User: What surface does this 81-residue minibinder cover on its target, a bacterial methylated-DNA–protein-cysteine methyltransferase?

Target: MTHAVIDSPLGPLTAVTENGFLAGLFMADQRHRPDSSRFGPRDDSALPELRDQLAAYWAGDLTHFTVPLALRGTPFQQQVWAALQRVPYGTTCTYAELAAAIGRPTAVRAVGAANGRNPVCLVVPCHRVVGSGGALTGYAGGLVRKQLLVQHELTHSALLLG

Starting binder: GLEELRKVLKENLDKHKEASQEDKDFLQDFIDDIPAYLSDPLMASDDPSDYIDEENVEELKEIFKEYDYDLYKEFVKIVNQ

This is the structural model for those sequences.
Amino acid sequence: MTHAVIDSPLGPLTAVTENGFLAGLFMADQRHRPDSSRFGPRDDSALPELRDQLAAYWAGDLTHFTVPLALRGTPFQQQVWAALQRVPYGTTCTYAELAAAIGRPTAVRAVGAANGRNPVCLVVPCHRVVGSGGALTGYAGGLVRKQLLVQHELTHSALLLG
Amino acid sequence: GLEELRKVLKENLDKHKEASQEDKDFLQDFIDDIPAYLSDPLMASDDPSDYIDEENVEELKEIFKEYDYDLYKEFVKIVNQ
Repeated sequence: MTHAVIDSPLGPLTAVTENGFLAGLFMADQRHRPDSSRFGPRDDSALPELRDQLAAYWAGDLTHFTVPLALRGTPFQQQVWAALQRVPYGTTCTYAELAAAIGRPTAVRAVGAANGRNPVCLVVPCHRVVGSGGALTGYAGGLVRKQLLVQHELTHSALLLG
Repeated sequence: GLEELRKVLKENLDKHKEASQEDKDFLQDFIDDIPAYLSDPLMASDDPSDYIDEENVEELKEIFKEYDYDLYKEFVKIVNQ
């Protein structure tokens, strides 16, 4: 494992690589952030593709990440994270819609838990899932960051339409 | 720790209860994900508070309270450590 630190509007992001694949992308002071002893040595020249794509994302020029991922999880977690990656830029879905999309319509809370366990923020877009009851819940980086990401994508998707 | 919580939950999951299908699915997935989490070289932690979201703690408490009050008490003790 190695890691890089990448500046962002959300504060510094820690990108963890496993054999050249993105294994983690963490915000400062987020919940479920691993102990830093697990990241391996720091090498900020690592992951140049991710660094370029993040820069394009913040500029409003990128709507889909293509960096290769090394996601570790149960088959259920993998289903949830794969379905998240299909939620389009500038849109949101509900936890119930995501549960239905993976064929588990009774598993709404389990989907919420899997969403919160996402090890790779932004690239696996767990910020795009919201509650139908009007509350932003279940974001490891906090609701301020979640609102910022949702608004960022909405603003830039509207500019593309105009 | 988290493995202790997993064993307690697993031992009590098979007991008679009136839980909804949504609650059963959640508890089953919550329990079954722990071994994979503990084997993850990046994400693993033995601290239950690192595994459970704060907003989910209250939902879990309510589920356990209806399910098994002794389990609820053990859960509260473990997550408040």

Reply: It covers a hydrophobic patch around target Val16, Phe26, Pro34 and Phe39, and an arginine-rich stretch that includes Arg104, Arg109 and Arg117. A binder loop lies over the patch, and the binder's second helix runs along the charged stretch. All structures and binding outcomes here are computed predictions, not measurements. Each variant is compared with the reference, the best design so far.

User: What does Asn56Glu do in the binder's third helix?

Reply: Asn56 only grazes target Ala113. With the swap, predicted affinity rises, and this variant becomes the reference. Glu56 forms a salt bridge with target Arg117, which probably explains the gain, although contacts also shift elsewhere.

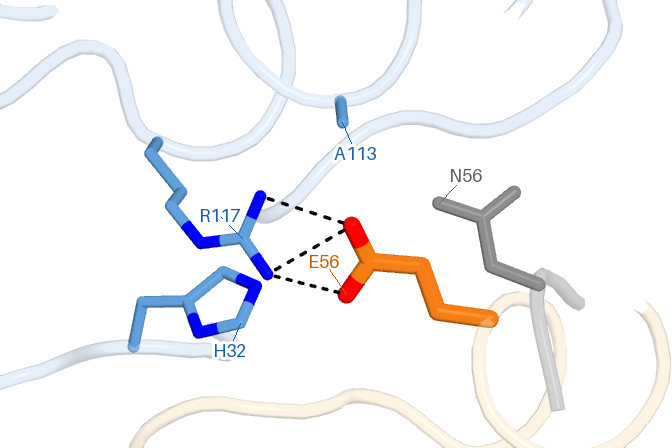
Asn56Glu, with the old side chain gray, the new one orange, and target His32, Ala113 and Arg117 blue. Throughout, dashed lines are the polar contacts of just the one model drawn; the discussion ignores those that don't recur across predictions.

User: And Glu22Ile, in the second helix?

Reply: Glu22 rests against target Thr106 and Arg109 and hydrogen-bonds to the Arg109 backbone. The variant ranks worse. Ile22 just brushes Thr106, and its hydrocarbon side chain cannot supply the hydrogen bond, a plausible cause.

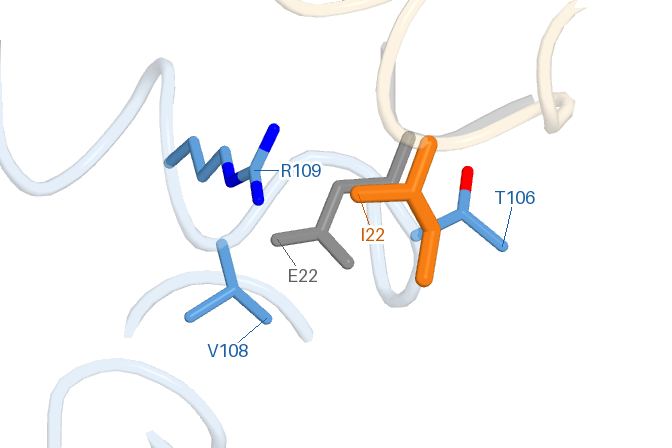
Glu22Ile beside target Thr106, Val108 and Arg109.

User: What about Glu59Arg?

Reply: Glu59, in the third helix, lies against target Arg109. This variant is predicted to bind far worse, so glutamate stays. The binder cannot be placed reliably, but repulsion between the two arginines is a reasonable guess.

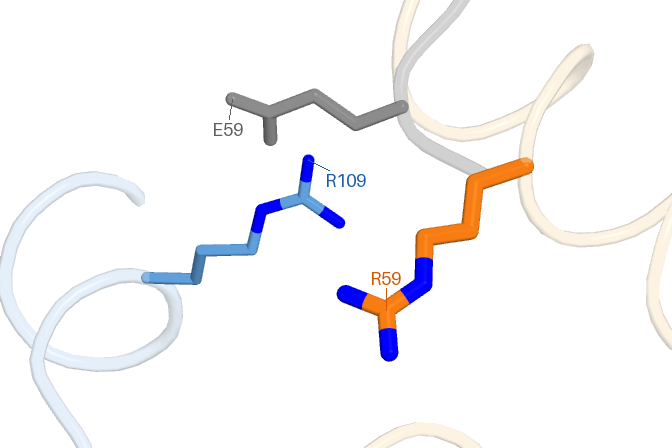
Glu59Arg with target Arg109.

User: How does Leu42Ile fare in the loop?

Reply: Leu42 nestles among target Met1, Val16, Ala23, Phe26, Pro34 and Phe39. The variant ranks about level with the reference, which keeps leucine. Isoleucine reaches the same residues, suggesting that the patch accepts either aliphatic shape at this size.

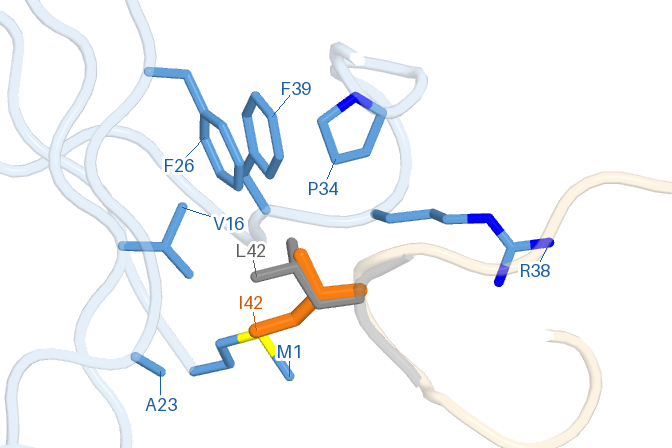
Leu42Ile among target Met1, Val16, Ala23, Phe26, Pro34 and Phe39.

User: What happens with Glu22Arg?

Reply: This replaces the glutamate touching target Thr106 and Arg109, and it scores below the reference. No dependable arrangement emerges, though a positive charge would presumably be unwelcome beside Arg109.

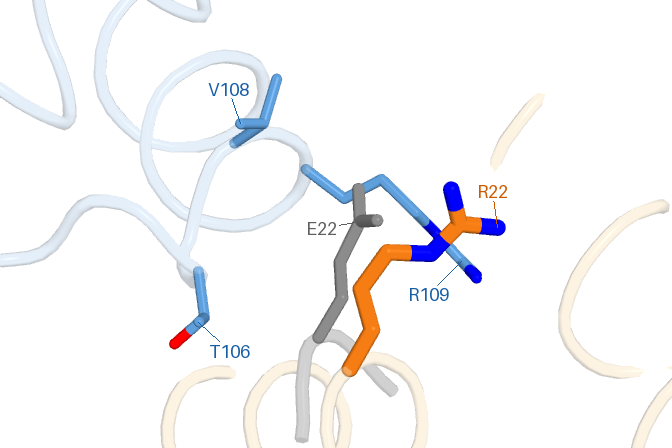
Glu22Arg near target Thr106, Val108 and Arg109.

User: And Met43Ile?

Reply: Met43, in the loop, presses on target Phe26 and Pro34. Predicted affinity falls sharply. The new contacts are uncertain, but isoleucine branches close to the backbone and may not fit where the slender, flexible methionine does.

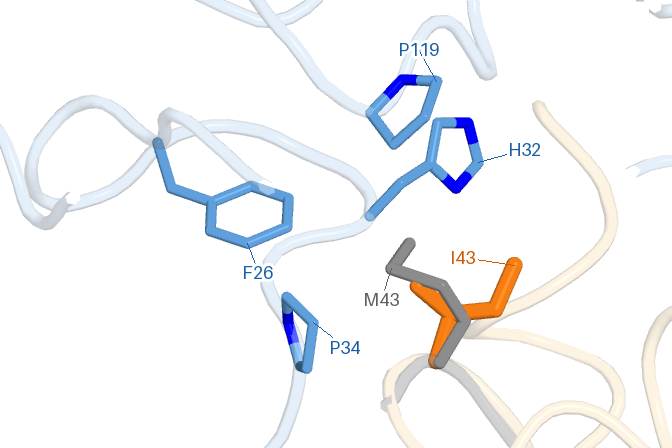
Met43Ile with target Phe26, His32, Pro34 and Pro119.

User: What does Glu22Tyr do?

Reply: The starting point is again the glutamate against target Thr106 and Arg109. By the model, the variant is less likely to bind. Tyr22 makes no lasting contact with the target. Along with isoleucine and arginine, this suggests that the site prefers an acidic side chain, and Glu22 stays.

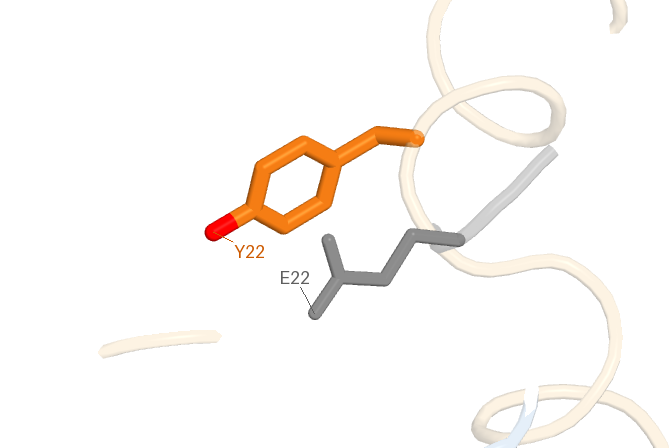
Glu22Tyr, with the old binder laid onto the new pose and no target residue near enough to draw.

User: How about Leu42Phe?

Reply: Leu42 sits in the hydrophobic patch around target Val16 and Phe26. This variant ranks far worse. Its placement is unreliable, so I can only infer that the rigid ring is too bulky for the space.

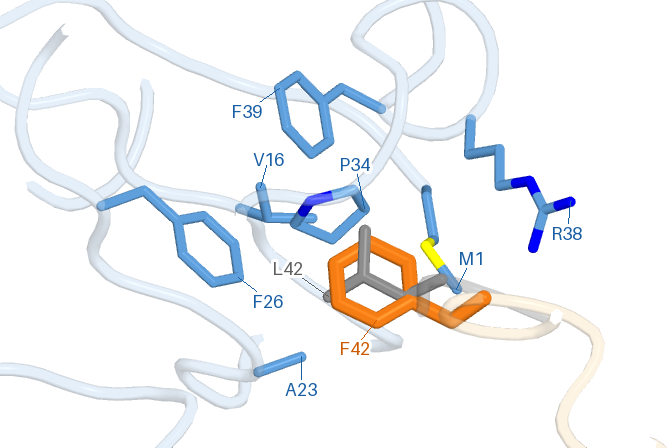
Leu42Phe among target Met1, Val16, Phe26, Pro34 and Phe39.

User: And Leu42Asn?

Reply: The same leucine in the same patch gives way to an amide, and the variant scores far below the reference. There is no trustworthy structure, but asparagine is close to leucine in size, so burying a polar group is the likely cost. Leu42 remains.

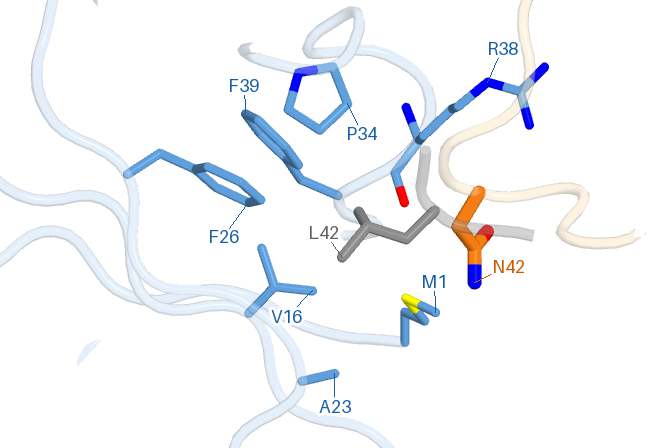
Leu42Asn laid onto the earlier design's pose, with target Met1, Val16, Phe26, Pro34 and Phe39.

User: What comes of Asp50Asn?

Reply: Asp50, in the loop, has a backbone hydrogen bond with target His32. The variant is predicted to bind far better and becomes the reference, carrying Glu56 along. Asn50 hardly meets His32. Binder Asp33 trades a hydrogen bond to target Thr74 for a salt bridge with Arg117, while binder Glu22 and Asp29 each lose a polar contact. These mixed changes do not readily explain so large a gain.

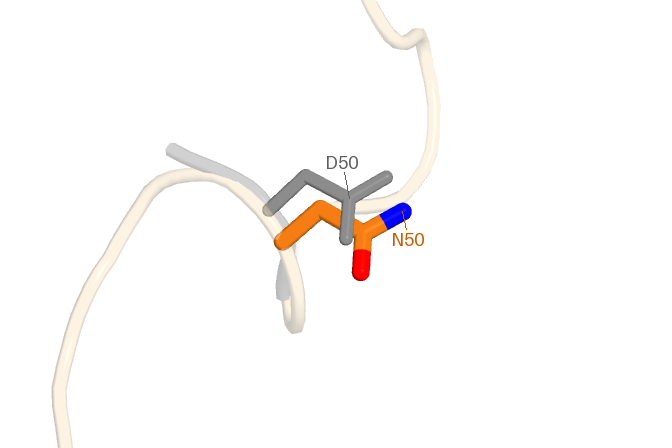
Asp50Asn, with no target residue close enough to draw.

User: What about Ile63Glu, in the third helix?

Reply: Ile63 lightly touches target Arg109. Predicted affinity falls steeply, and isoleucine stays. Glu63 does form a salt bridge with Arg109, but binder Glu22 loses its own bridge to that arginine, and binder Asp25 loses one to target Arg104. The new acid may compete with existing pairs, or the isoleucine may help hold the binder's helices together.

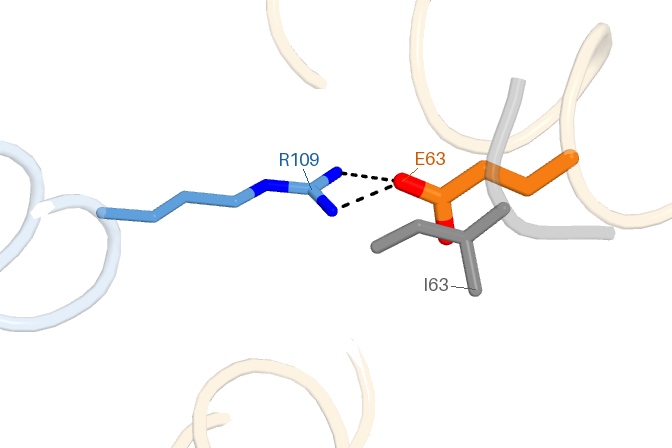
Ile63Glu beside target Arg109.

User: How does Glu56Lys compare?

Reply: Glu56 holds a salt bridge with target Arg117. The variant is far less likely to bind, by the model. Lys56 merely skims target Ala113, as asparagine did, and brings like charges together. Both comparisons point to the value of an acid here, and Glu56 is retained.

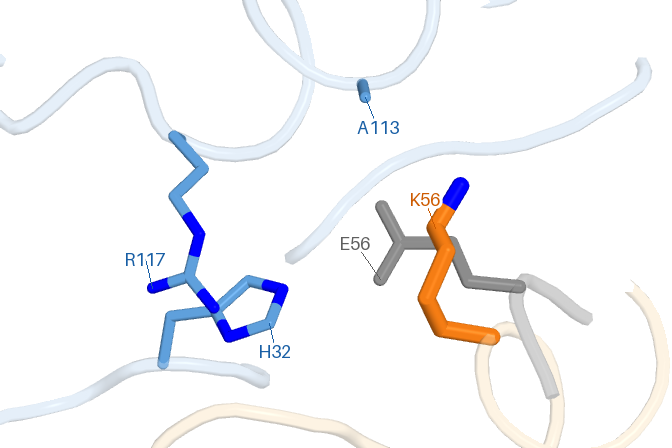
Glu56Lys with target His32, Ala113 and Arg117.

User: And Ala36Leu?

Reply: Ala36, in the second helix, is only just in contact with target Thr74. The variant ranks worse and is set aside. Leu36 leans on target Gly73 and Thr74, but binder Asp40 loses contact with target Arg72. The added bulk may nudge the neighboring loop away.

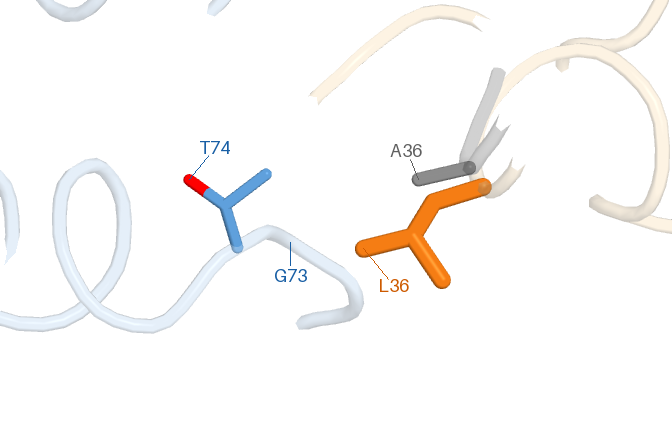
Ala36Leu next to target Gly73 and Thr74.

User: What does Asp29Tyr do?

Reply: Asp29, also in the second helix, lies against target Phe76 and Ala110. The variant scores above the reference and replaces it. Tyr29 keeps those contacts, extends to target Gln77, Ala113 and Ala114, and hydrogen-bonds to Gln77 and the Ala113 backbone. Binder Asp33 loses its salt bridge with target Arg117, and binder Tyr51 its packing there. The gain could come from the ring's contacts or from removing a charge from a largely nonpolar spot.

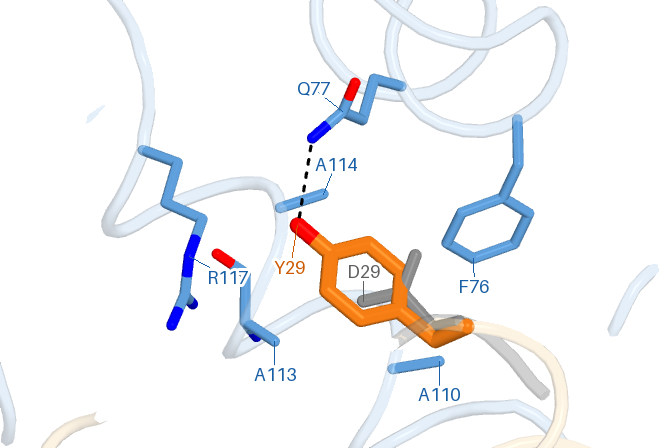
Asp29Tyr with target Phe76, Gln77, Ala110, Ala113, Ala114 and Arg117.

User: What about Leu9Ile, in the first helix?

Reply: Leu9 has no persistent contact with the target. Predicted affinity is essentially unchanged, so the reference stands. Ile9 also stays clear of the interface, which probably explains the indifference, though binder Asp33 regains its bridge to target Arg117.

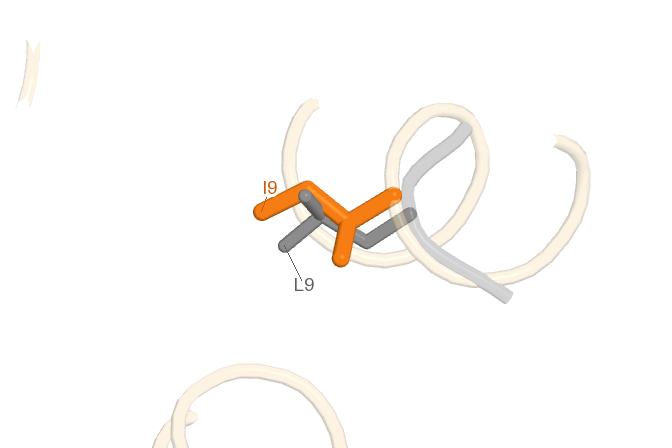
Leu9Ile, with no target residue within drawing distance.

User: And Tyr29Ser?

Reply: Tyr29 spans target Phe76, Gln77, Ala110, Ala113 and Ala114. The variant ranks about the same, and tyrosine stays. Ser29 touches only Ala110, while binder Asp33 and Tyr51 recover their lost contacts with target Arg117. Those may compensate for the missing ring, or tyrosine's advantage over aspartate may lie mainly in being uncharged.

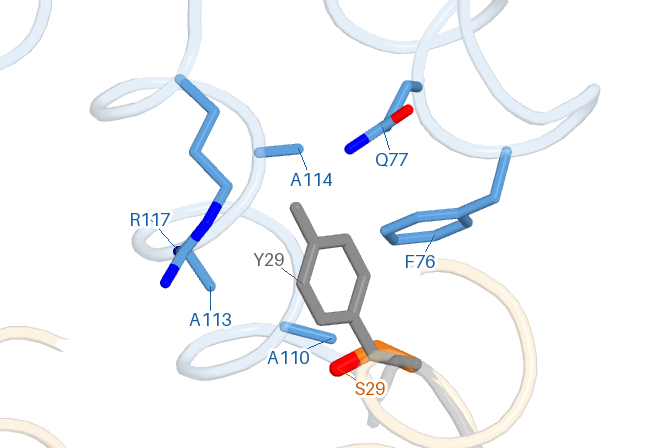
Tyr29Ser with target Phe76, Gln77, Ala110, Ala113, Ala114 and Arg117.

User: Which design ranks best overall?

Reply: The one combining Asn56Glu, Asp50Asn and Asp29Tyr. It is predicted to bind far better than the starting binder, and its interface is modelled with confidence.

Final binder: GLEELRKVLKENLDKHKEASQEDKDFLQYFIDDIPAYLSDPLMASDDPSNYIDEEEVEELKEIFKEYDYDLYKEFVKIVNQ

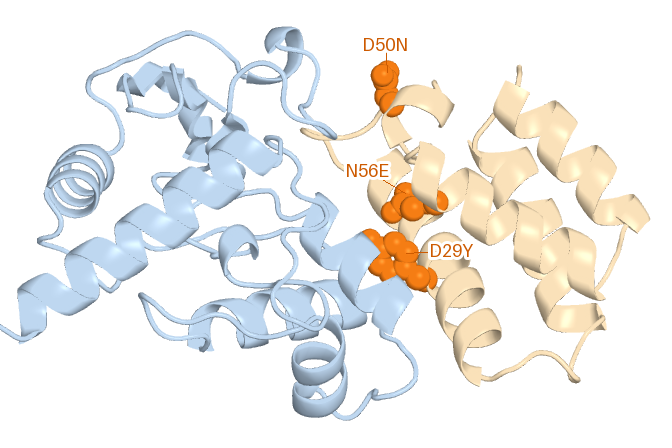
The whole final complex, with the target pale blue, the binder pale orange, and the side chains from Asp29Tyr, Asp50Asn and Asn56Glu as orange spheres.

User: So what does this target want from a binder?

Reply: The predictions favor a closely fitted hydrophobic anchor in the binder's loop. Position 42 takes leucine or isoleucine, while phenylalanine and asparagine fare much worse. Position 43 prefers methionine to isoleucine against target Phe26 and Pro34, so being hydrophobic is not enough.

They also favor well-placed acids facing the target's arginines: binder Glu22 and Glu59 near Arg109, and binder Glu56 paired with Arg117. A positive charge at any of those binder positions lowers predicted affinity, as does isoleucine or tyrosine at 22. In the final model, binder Asp23, Asp25, Asp53 and Glu55 form salt bridges too, though no swap tests them.

Negative charge is not favored everywhere, however. Binder position 50 ranks far better with asparagine than aspartate, and position 29, facing target Phe76 and Ala110, does well with an uncharged tyrosine or serine. At the edges of the interface, the predictions favor keeping Ala36 small and Ile63 nonpolar, and avoiding swaps there that add a contact at the expense of existing ones.